# Mutating a nanobody against an Acinetobacter OmpA family protein

A histidine near the end of a helix marks this site on an OmpA family protein from Acinetobacter. Beside it, nonpolar side chains from the helix, a loop and neighbouring strands form the surface facing the binder, a nanobody. Every structure and outcome here is predicted, and none rests on a binding measurement.

Target sequence: MEKLSVQGHSDNIGSEEFNHQLSEQRAQSVANIALKHGFSKDNIQAIGYGSSKPIKSNDTEEGRSENRRVSIIIVP

Starting nanobody: QVQLQESGGGLVQPGGSLRLSCAASGSSVSISFVGWYRQAPGKQREPVAISFTPRITFYAEPVKGRFTISRDNAQNKVYLQMNSLKPEDTAVYYCWLFDYNTLEESWGQGTQVTVSS

Folding the sequences together gives this model.
């Protein structure tokens, strides 16, 4: 059965530890909604990456806003 | 402000078909969980079809094989194709959206589907 990896991300403002916890909390909040609406808990995981995987520059607020995101990946 | 507007409901005979449409604004369907719920008189709102990703979809057992949820990311819409309709499908159908970037859950106003002779 396919699994969901709910992956949280932050911008680079704040400590690495804070950003990891924040990004994991965001991912867990999304995972909790999937569970509430019928997704099986055995097939979903939430992972926080902090600021380690930016998709835009953290030097502008526009780029930081895009880095503050959740990505959902299907894992075999 | 996320807004969801359903359309396409109505009165149909058993065995007929309807296609529900949900237009979303204030959020993008492509970064959201989306779905359809229904509520018959005197019953609790229940899930009908939920798309967690374009490839991972939940269907309630009574509608499997008859209903299909789909997305149109370009028009920011969600659809529910309902085939082989039965009287027990009579309910108000609600569009549901959860934007997983803003963590906001939103519901439409509902559209009535009535299946009767």
């Amino acid at each position: 059965m396919e699994k969901l990896s709910v992956q949280g991300h932050s911008d680079n403002i704040g400590s690495e530890e804070f950003n990891h916890q924040l990004s994991e909390q965001r991912a867990q909040s999304v995972a909790n909604i999937a569970l509430k609406h019928g997704f099986s808990k055995d097939n979903i995981q939430a992972i926080g990456y902090g600021s380690s995987k930016p998709i835009k520059s953290n030097d502008t607020e526009e780029g930081r806003s895009e880095n503050r995101r959740v990505s959902i990946i299907i894992v075999p | 402000q996320v807004q969801l507007q359903e359309s396409g409901g109505g009165l149909v005979q058993p065995g007929g078909s309807l296609r529900l449409s949900c237009a979303a604004s204030g959020s993008s369907v492509s970064i959201s969980f989306v779905g359809w719920y229904r509520q018959a008189p005197g019953k609790q709102r229940e899930p009908v079809a939920i798309s967690f990703t374009p490839r991972i979809t939940f269907y309630a057992e009574p509608v499997k094989g008859r209903f299909t949820i789909s997305r149109d990311n370009a028009q920011n819409k969600v659809y529910l194709q309902m085939n082989s309709l039965k009287p027990e499908d009579t309910a108000v159908y609600y569009c549901w959206l959860f934007d997983y970037n803003t963590l906001e859950e939103s519901w439409g106003q509902g559209t009535q589907v009535t299946v009767s002779s």

Numbering is sequential along each chain and follows no antibody scheme.

## Round 1: F52G/R55Y/L103P

F52G/R55Y/L103P ranks far lower than the start. Beforehand, binder Phe52 lies against target Ala34 and Phe39, binder Arg55 forms a salt bridge with target Glu2, and binder Leu103 only grazes the helix. The variant cannot be placed reliably. Losing the ring or the charge could be responsible, as could a proline constraining CDR3.

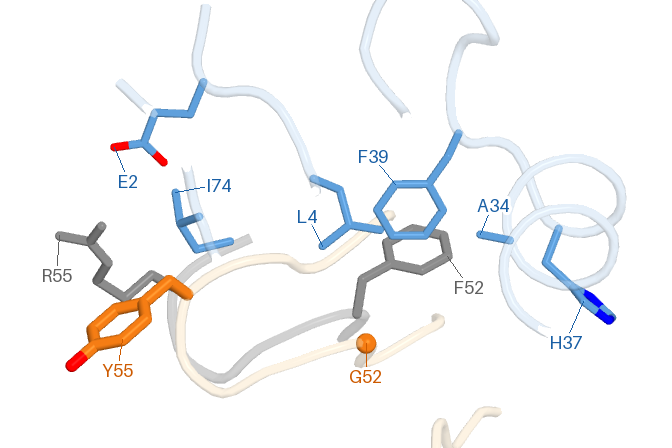
F52G and R55Y are shown near target Glu2, Ala34, Phe39 and Ile74, with old side chains gray, new ones orange and target residues blue. In every panel, a dashed line is a polar contact in that particular model; the discussion ignores those that don't recur across predictions.

## Round 2: I50Y/F52I/L103T

With I50Y/F52I/L103T, the design ranks much lower. Binder Tyr50 keeps the contact with target His37, but Ile52 reaches only target Ala34, giving up Phe39. Binder Glu105 also loses its salt bridge to target Lys36 and its hydrogen bond to His37, suggesting that the disturbance spreads beyond CDR2.

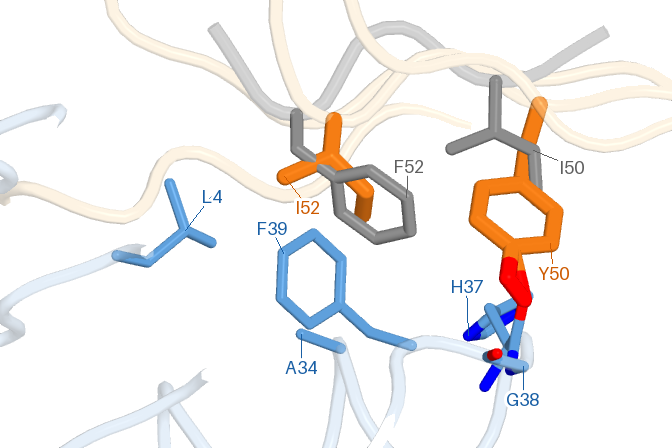
F52I and I50Y appear beside target Ala34, His37 and Phe39.

## Round 3: I50L/T53Y/W96N

I50L/T53Y/W96N lands far below the start. Originally, binder Ile50 and Trp96 both meet target His37, and binder Thr53 touches target Ile74. No dependable pose emerges afterwards. Exchanging a broad indole for a small amide is a plausible cause, though it is not isolated here.

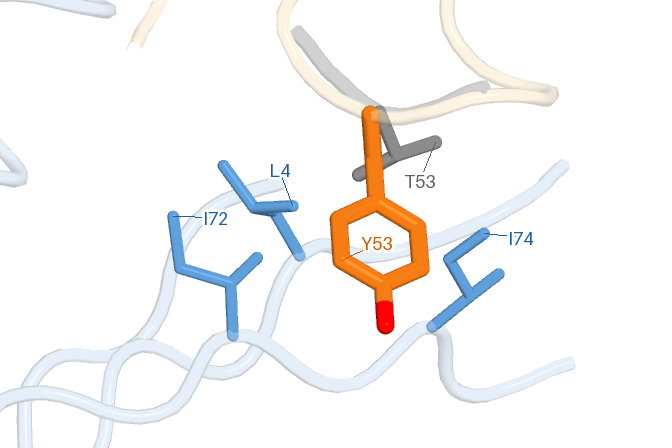
T53Y is drawn with target Leu4, Ile72 and Ile74.

## Round 4: W96Q

W96Q alone ranks far lower. Binder Trp96 covers target Ile33 and His37, and with glutamine the nanobody has no convincing placement. A flexible polar side chain probably cannot replace the flat surface that tryptophan offers the helix.

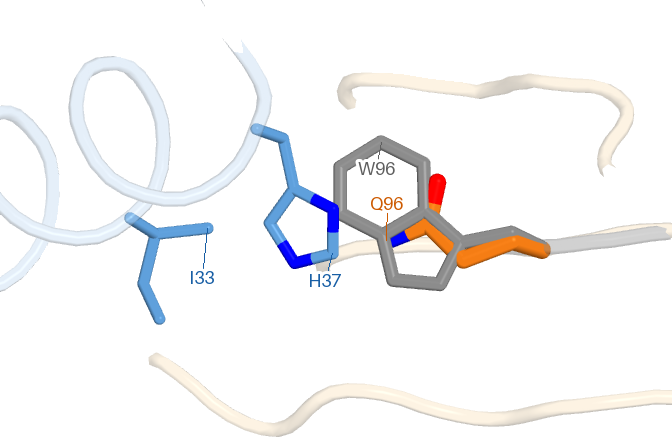
W96Q is overlaid on the earlier pose, next to target Ile33 and His37.

## Round 5: F33M/N101I/L103F

The ranking falls sharply with F33M/N101I/L103F. In the start, binder Phe33 spans target Val30, Ala34 and Ile72, while binder Asn101 hydrogen-bonds to the backbone of target Val70. Methionine lacks the ring and isoleucine the amide, but the new pose is too uncertain to show which matters.

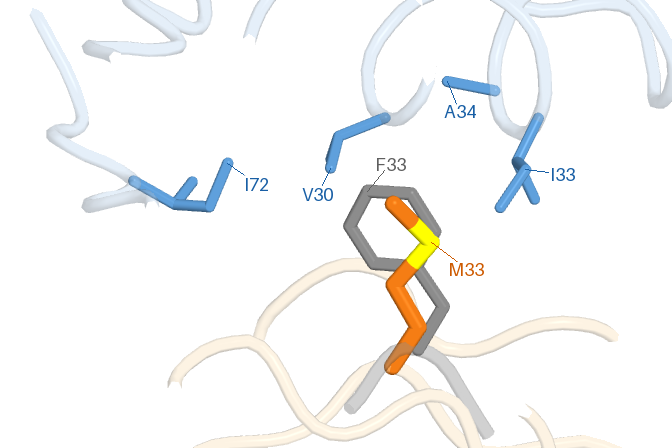
F33M is shown among target Val30, Ile33, Ala34 and Ile72.

## Round 6: F33L/I50L/I56L

F33L/I50L/I56L ranks much lower. Binder Leu50 and Leu56 keep the old partners, whereas Leu33 trades target Val30, Ala34 and Ile72 for Ile33 alone. Binder Arg55 also lets go of target Glu2 and Ile74. All the substitutions stay nonpolar, so shape seems to matter too.

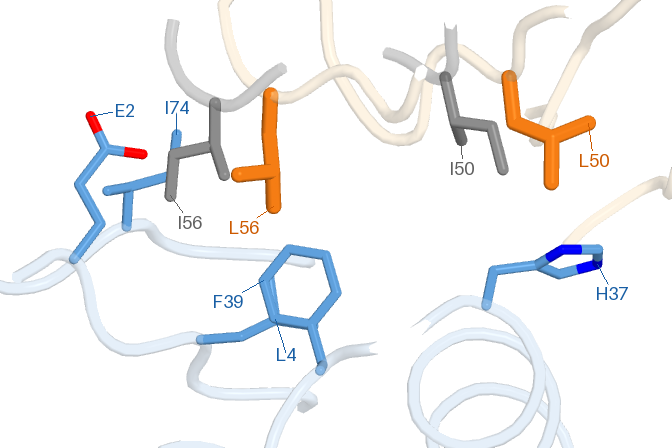
I56L and I50L appear with target Leu4, His37, Phe39 and Ile74.

## Round 7: Y100M

Y100M ranks lower, leaving the start as the working design. Binder Tyr100 rests on target Val30, Val70 and Ile72, and methionine misses Val70. The wider ring probably fills this space between helix and strand better.

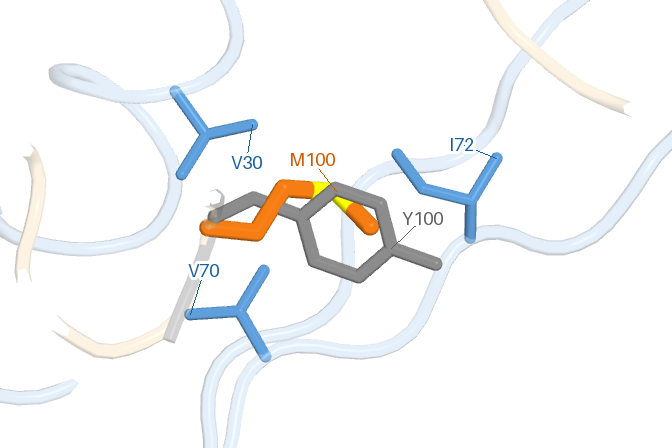
Y100M is drawn against target Val30, Val70 and Ile72.

## Round 8: F58N

F58N ranks higher and becomes the working design. Binder Phe58 has no lasting contact with the target, whereas Asn58 hydrogen-bonds to the backbone of target Gly38. A small amide appears to suit the exposed backbone of this loop.

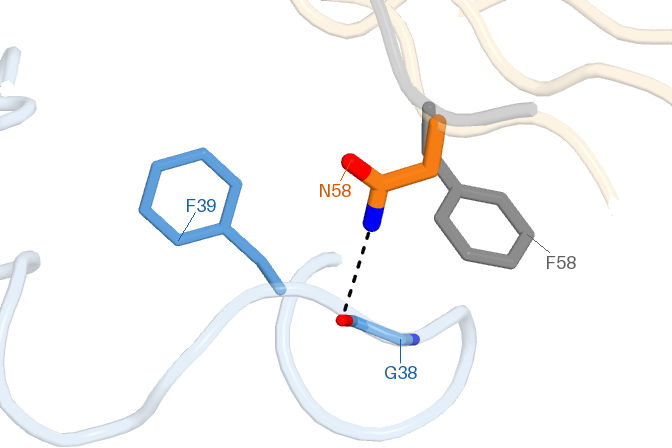
F58N is shown beside target Gly38 and Phe39.

## Round 9: T53V/W96Y/L103E

Added to F58N, T53V/W96Y/L103E ranks far lower. The mutations alter the binder's contacts with target Ile74, Ile33 and His37, and no trustworthy pose results. Replacing Trp96 is a likely cause given round 4, although the new charge at binder position 103 may contribute.

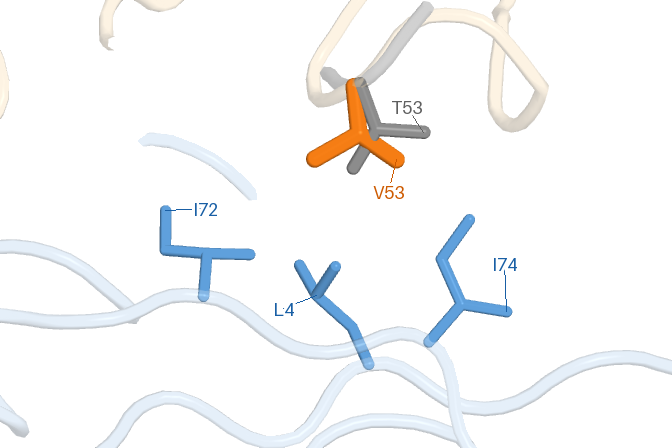
T53V appears near target Leu4, Ile72 and Ile74.

## Round 10: T53F

T53F ranks about level with the working design and is not kept. Where binder Thr53 touches target Ile74, phenylalanine also reaches Leu4 and Ile72. Binder Arg55 loses its own contact with Ile74, however, which may offset the gain.

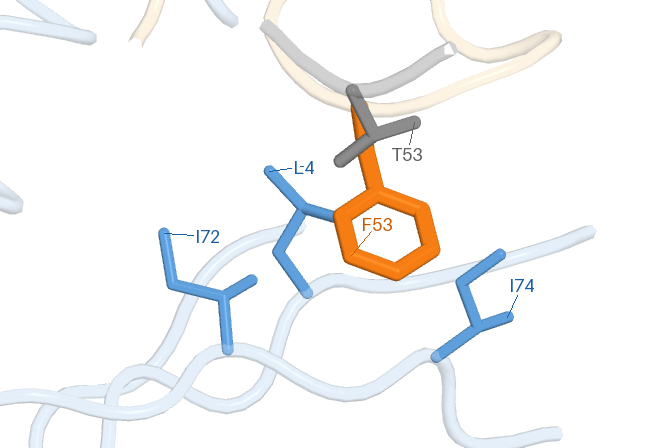
T53F is drawn with target Leu4, Ile72 and Ile74.

## Round 11: F52I/T53N/L103N

A much lower rank follows F52I/T53N/L103N. Binder Ile52 keeps target Ala34 and Phe39 and adds Leu4, but the polar Asn53 only skims target Ile72 and Ile74. Binder Asn101 loses its backbone hydrogen bond to target Arg26, and binder Glu105 its salt bridge. These scattered losses may outweigh the added packing.

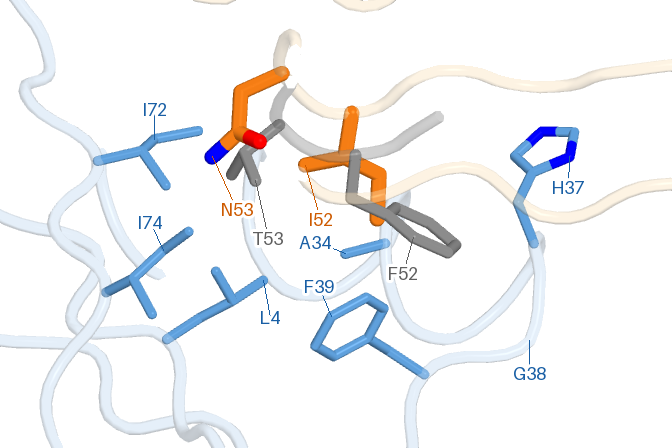
F52I and T53N are shown with target Leu4, Ala34, Phe39, Ile72 and Ile74.

## Round 12: V29I/F52Y/I56V

V29I/F52Y/I56V ranks higher and joins F58N in the working design. Binder Tyr52 preserves the ring's contacts with target Ala34 and Phe39 and adds hydrogen bonds to the backbone of His37 and Phe39. Binder Val56 keeps the same partners, position 29 still makes no steady contact, and Thr53 eases off target Ile74. The new hydroxyl is an appealing explanation, but it is not tested alone.

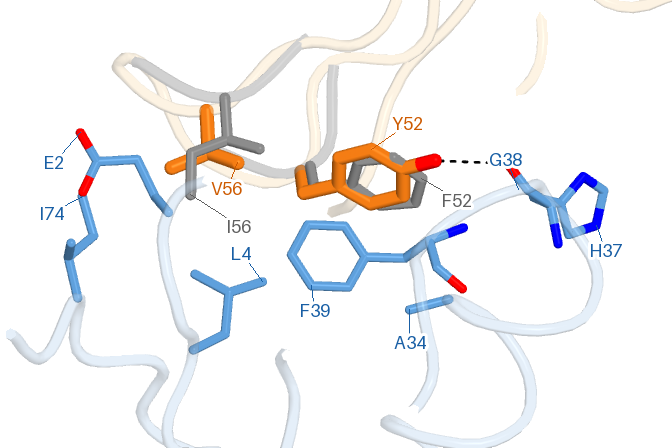
F52Y and I56V appear among target Leu4, Ala34, His37, Phe39 and Ile74.

## Round 13: F33R/R55K/N101G

F33R/R55K/N101G ranks far below the working design. It puts a charge where binder Phe33 meets target Val30, Ile33, Ala34 and Ile72, and removes the binder's Asn101 side chain from beside target Arg69 and Val70. Either could explain why the variant cannot be positioned with confidence.

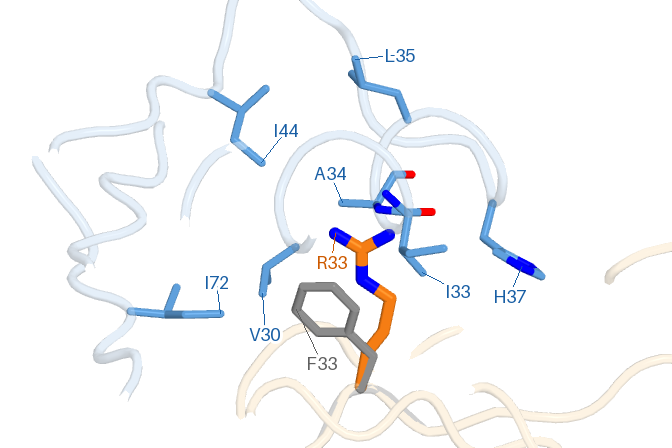
F33R is overlaid on the earlier pose, among target Val30, Ile33, Ala34 and Ile72.

## Round 14: Y52N/V56R/W96T

With Y52N/V56R/W96T, the rank drops steeply. The binder gives up the rings of Tyr52 and Trp96, and arginine replaces a valine that sits against target Glu2, Leu4, Phe39 and Ile74. The pose is unresolved, plausibly because so much nonpolar surface is gone.

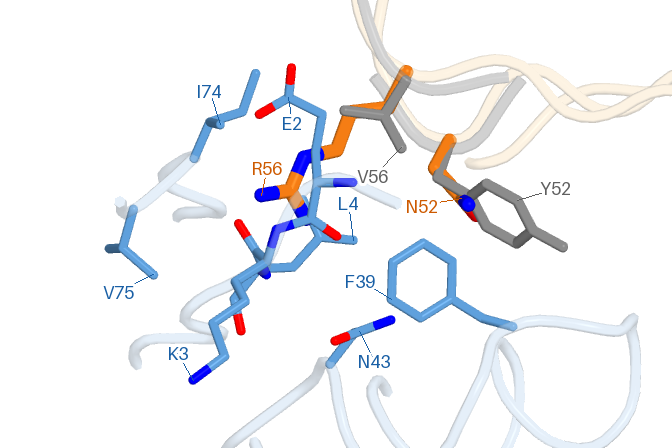
Y52N and V56R are laid onto the earlier pose, near target Glu2, Leu4, Phe39 and Ile74.

## Round 15: F33L/Y52R/Y100W

F33L/Y52R/Y100W comes out far lower. Binder Phe33 and Tyr100 share target Val30 and Ile72, while binder Tyr52 bonds to the target backbone. Changing their size or charge together may spoil the fit, but there is no reliable pose to confirm it.

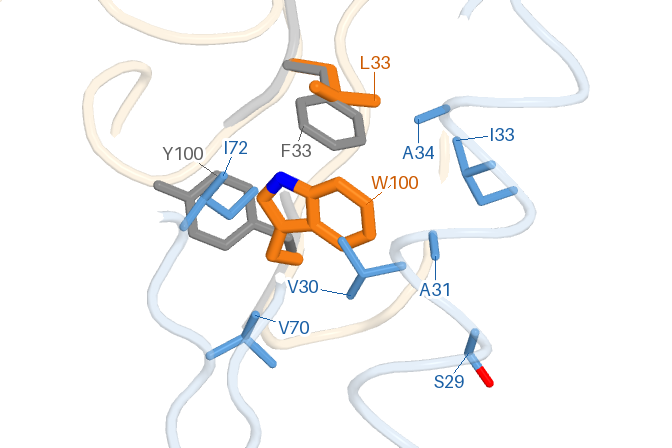
Y100W and F33L are laid onto the earlier pose, beside target Val30, Ala34, Val70 and Ile72.

## Round 16: T53V/F98Y/D99N

T53V/F98Y/D99N ranks higher and is carried forward. Binder Thr53 only brushes the strands, whereas Val53 settles against target Ile72 and Ile74. Binder Tyr98 keeps target Ile33 but loses Val30, and binder position 99 has no steady contact either way. Swapping threonine's hydroxyl for a methyl plausibly suits the isoleucines, though the credit cannot be assigned. The result also suggests that T53V is not the problem in round 9.

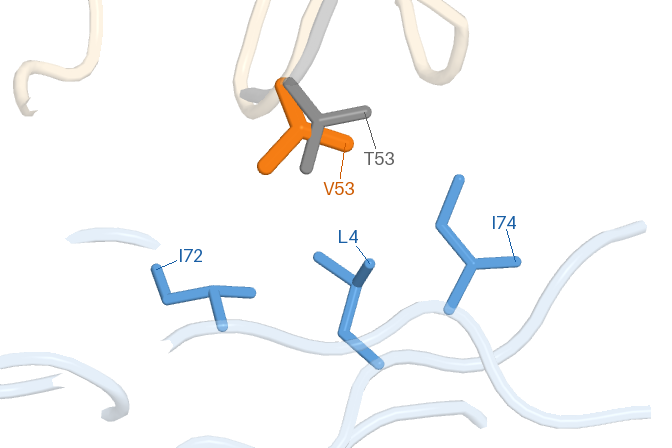
T53V is shown against target Leu4, Ile72 and Ile74.

## Round 17: I50T/Y52H/Y100H

I50T/Y52H/Y100H ranks much lower and is dropped. Binder His52 still touches target Ala34 and Phe39 but lacks tyrosine's hydrogen bonds to the backbone. Binder His100 exchanges packing against target Val70 for a hydrogen bond to its backbone, and binder Asn58 shifts from target Gly38 to His37. Binder Arg55 regains its salt bridge with target Glu2, which apparently does not compensate for the smaller, more polar side chains.

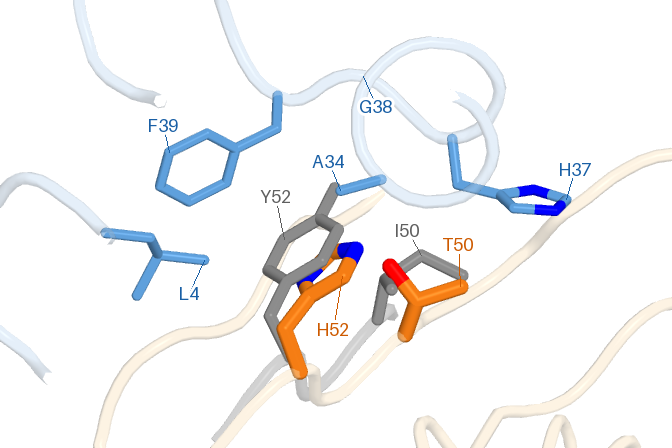
Y52H and I50T appear beside target Ala34, His37, Gly38 and Phe39.

## The resulting design

The best design is the one from round 16, carrying V29I/F52Y/T53V/I56V/F58N/F98Y/D99N. It ranks far higher than the start, and its interface is predicted with confidence.

Final nanobody: QVQLQESGGGLVQPGGSLRLSCAASGSSISISFVGWYRQAPGKQREPVAISYVPRVTNYAEPVKGRFTISRDNAQNKVYLQMNSLKPEDTAVYYCWLYNYNTLEESWGQGTQVTVSS

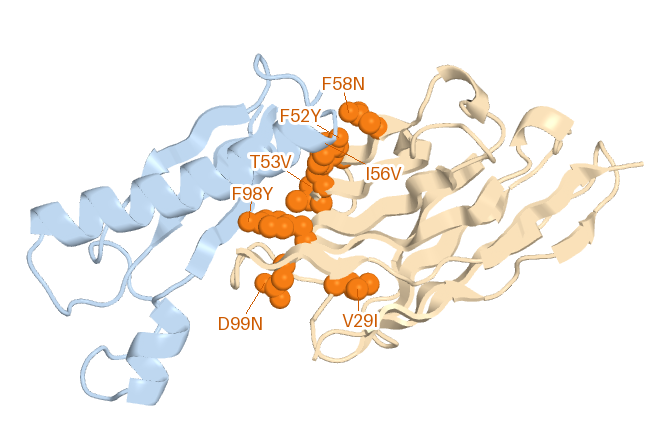
The whole final complex shows the target in pale blue and the binder in pale orange, with side chains that differ from the start as orange spheres.

## What this target wants from a binder

The predictions favor an aromatic core over the target's helix and adjacent strand. Binder Trp96 covers target Ile33 and His37, with binder Tyr37 hydrogen-bonding to that histidine and Tyr98 resting on the isoleucine. Binder Phe33 and Tyr100 bridge target Val30 and Ile72. Single mutations support Trp96 and Tyr100, while the case for Phe33 rests on combined changes.

Around that core, they favor hydrogen bonds to the target backbone: binder Tyr52 to target His37 and Phe39, binder Asn58 to target Gly38, and binder Asn101 to target Val70. Compact nonpolar side chains at binder positions 53 and 56 suit the patch around target Ile74, where phenylalanine at 53 brings no clear gain.

The predictions argue against replacing Trp96, giving up the aromatic residues at binder positions 33, 52 and 100 for aliphatic or smaller polar ones, and putting charges on the nonpolar surface. Every variant that does so ranks lower, although most carry other mutations as well.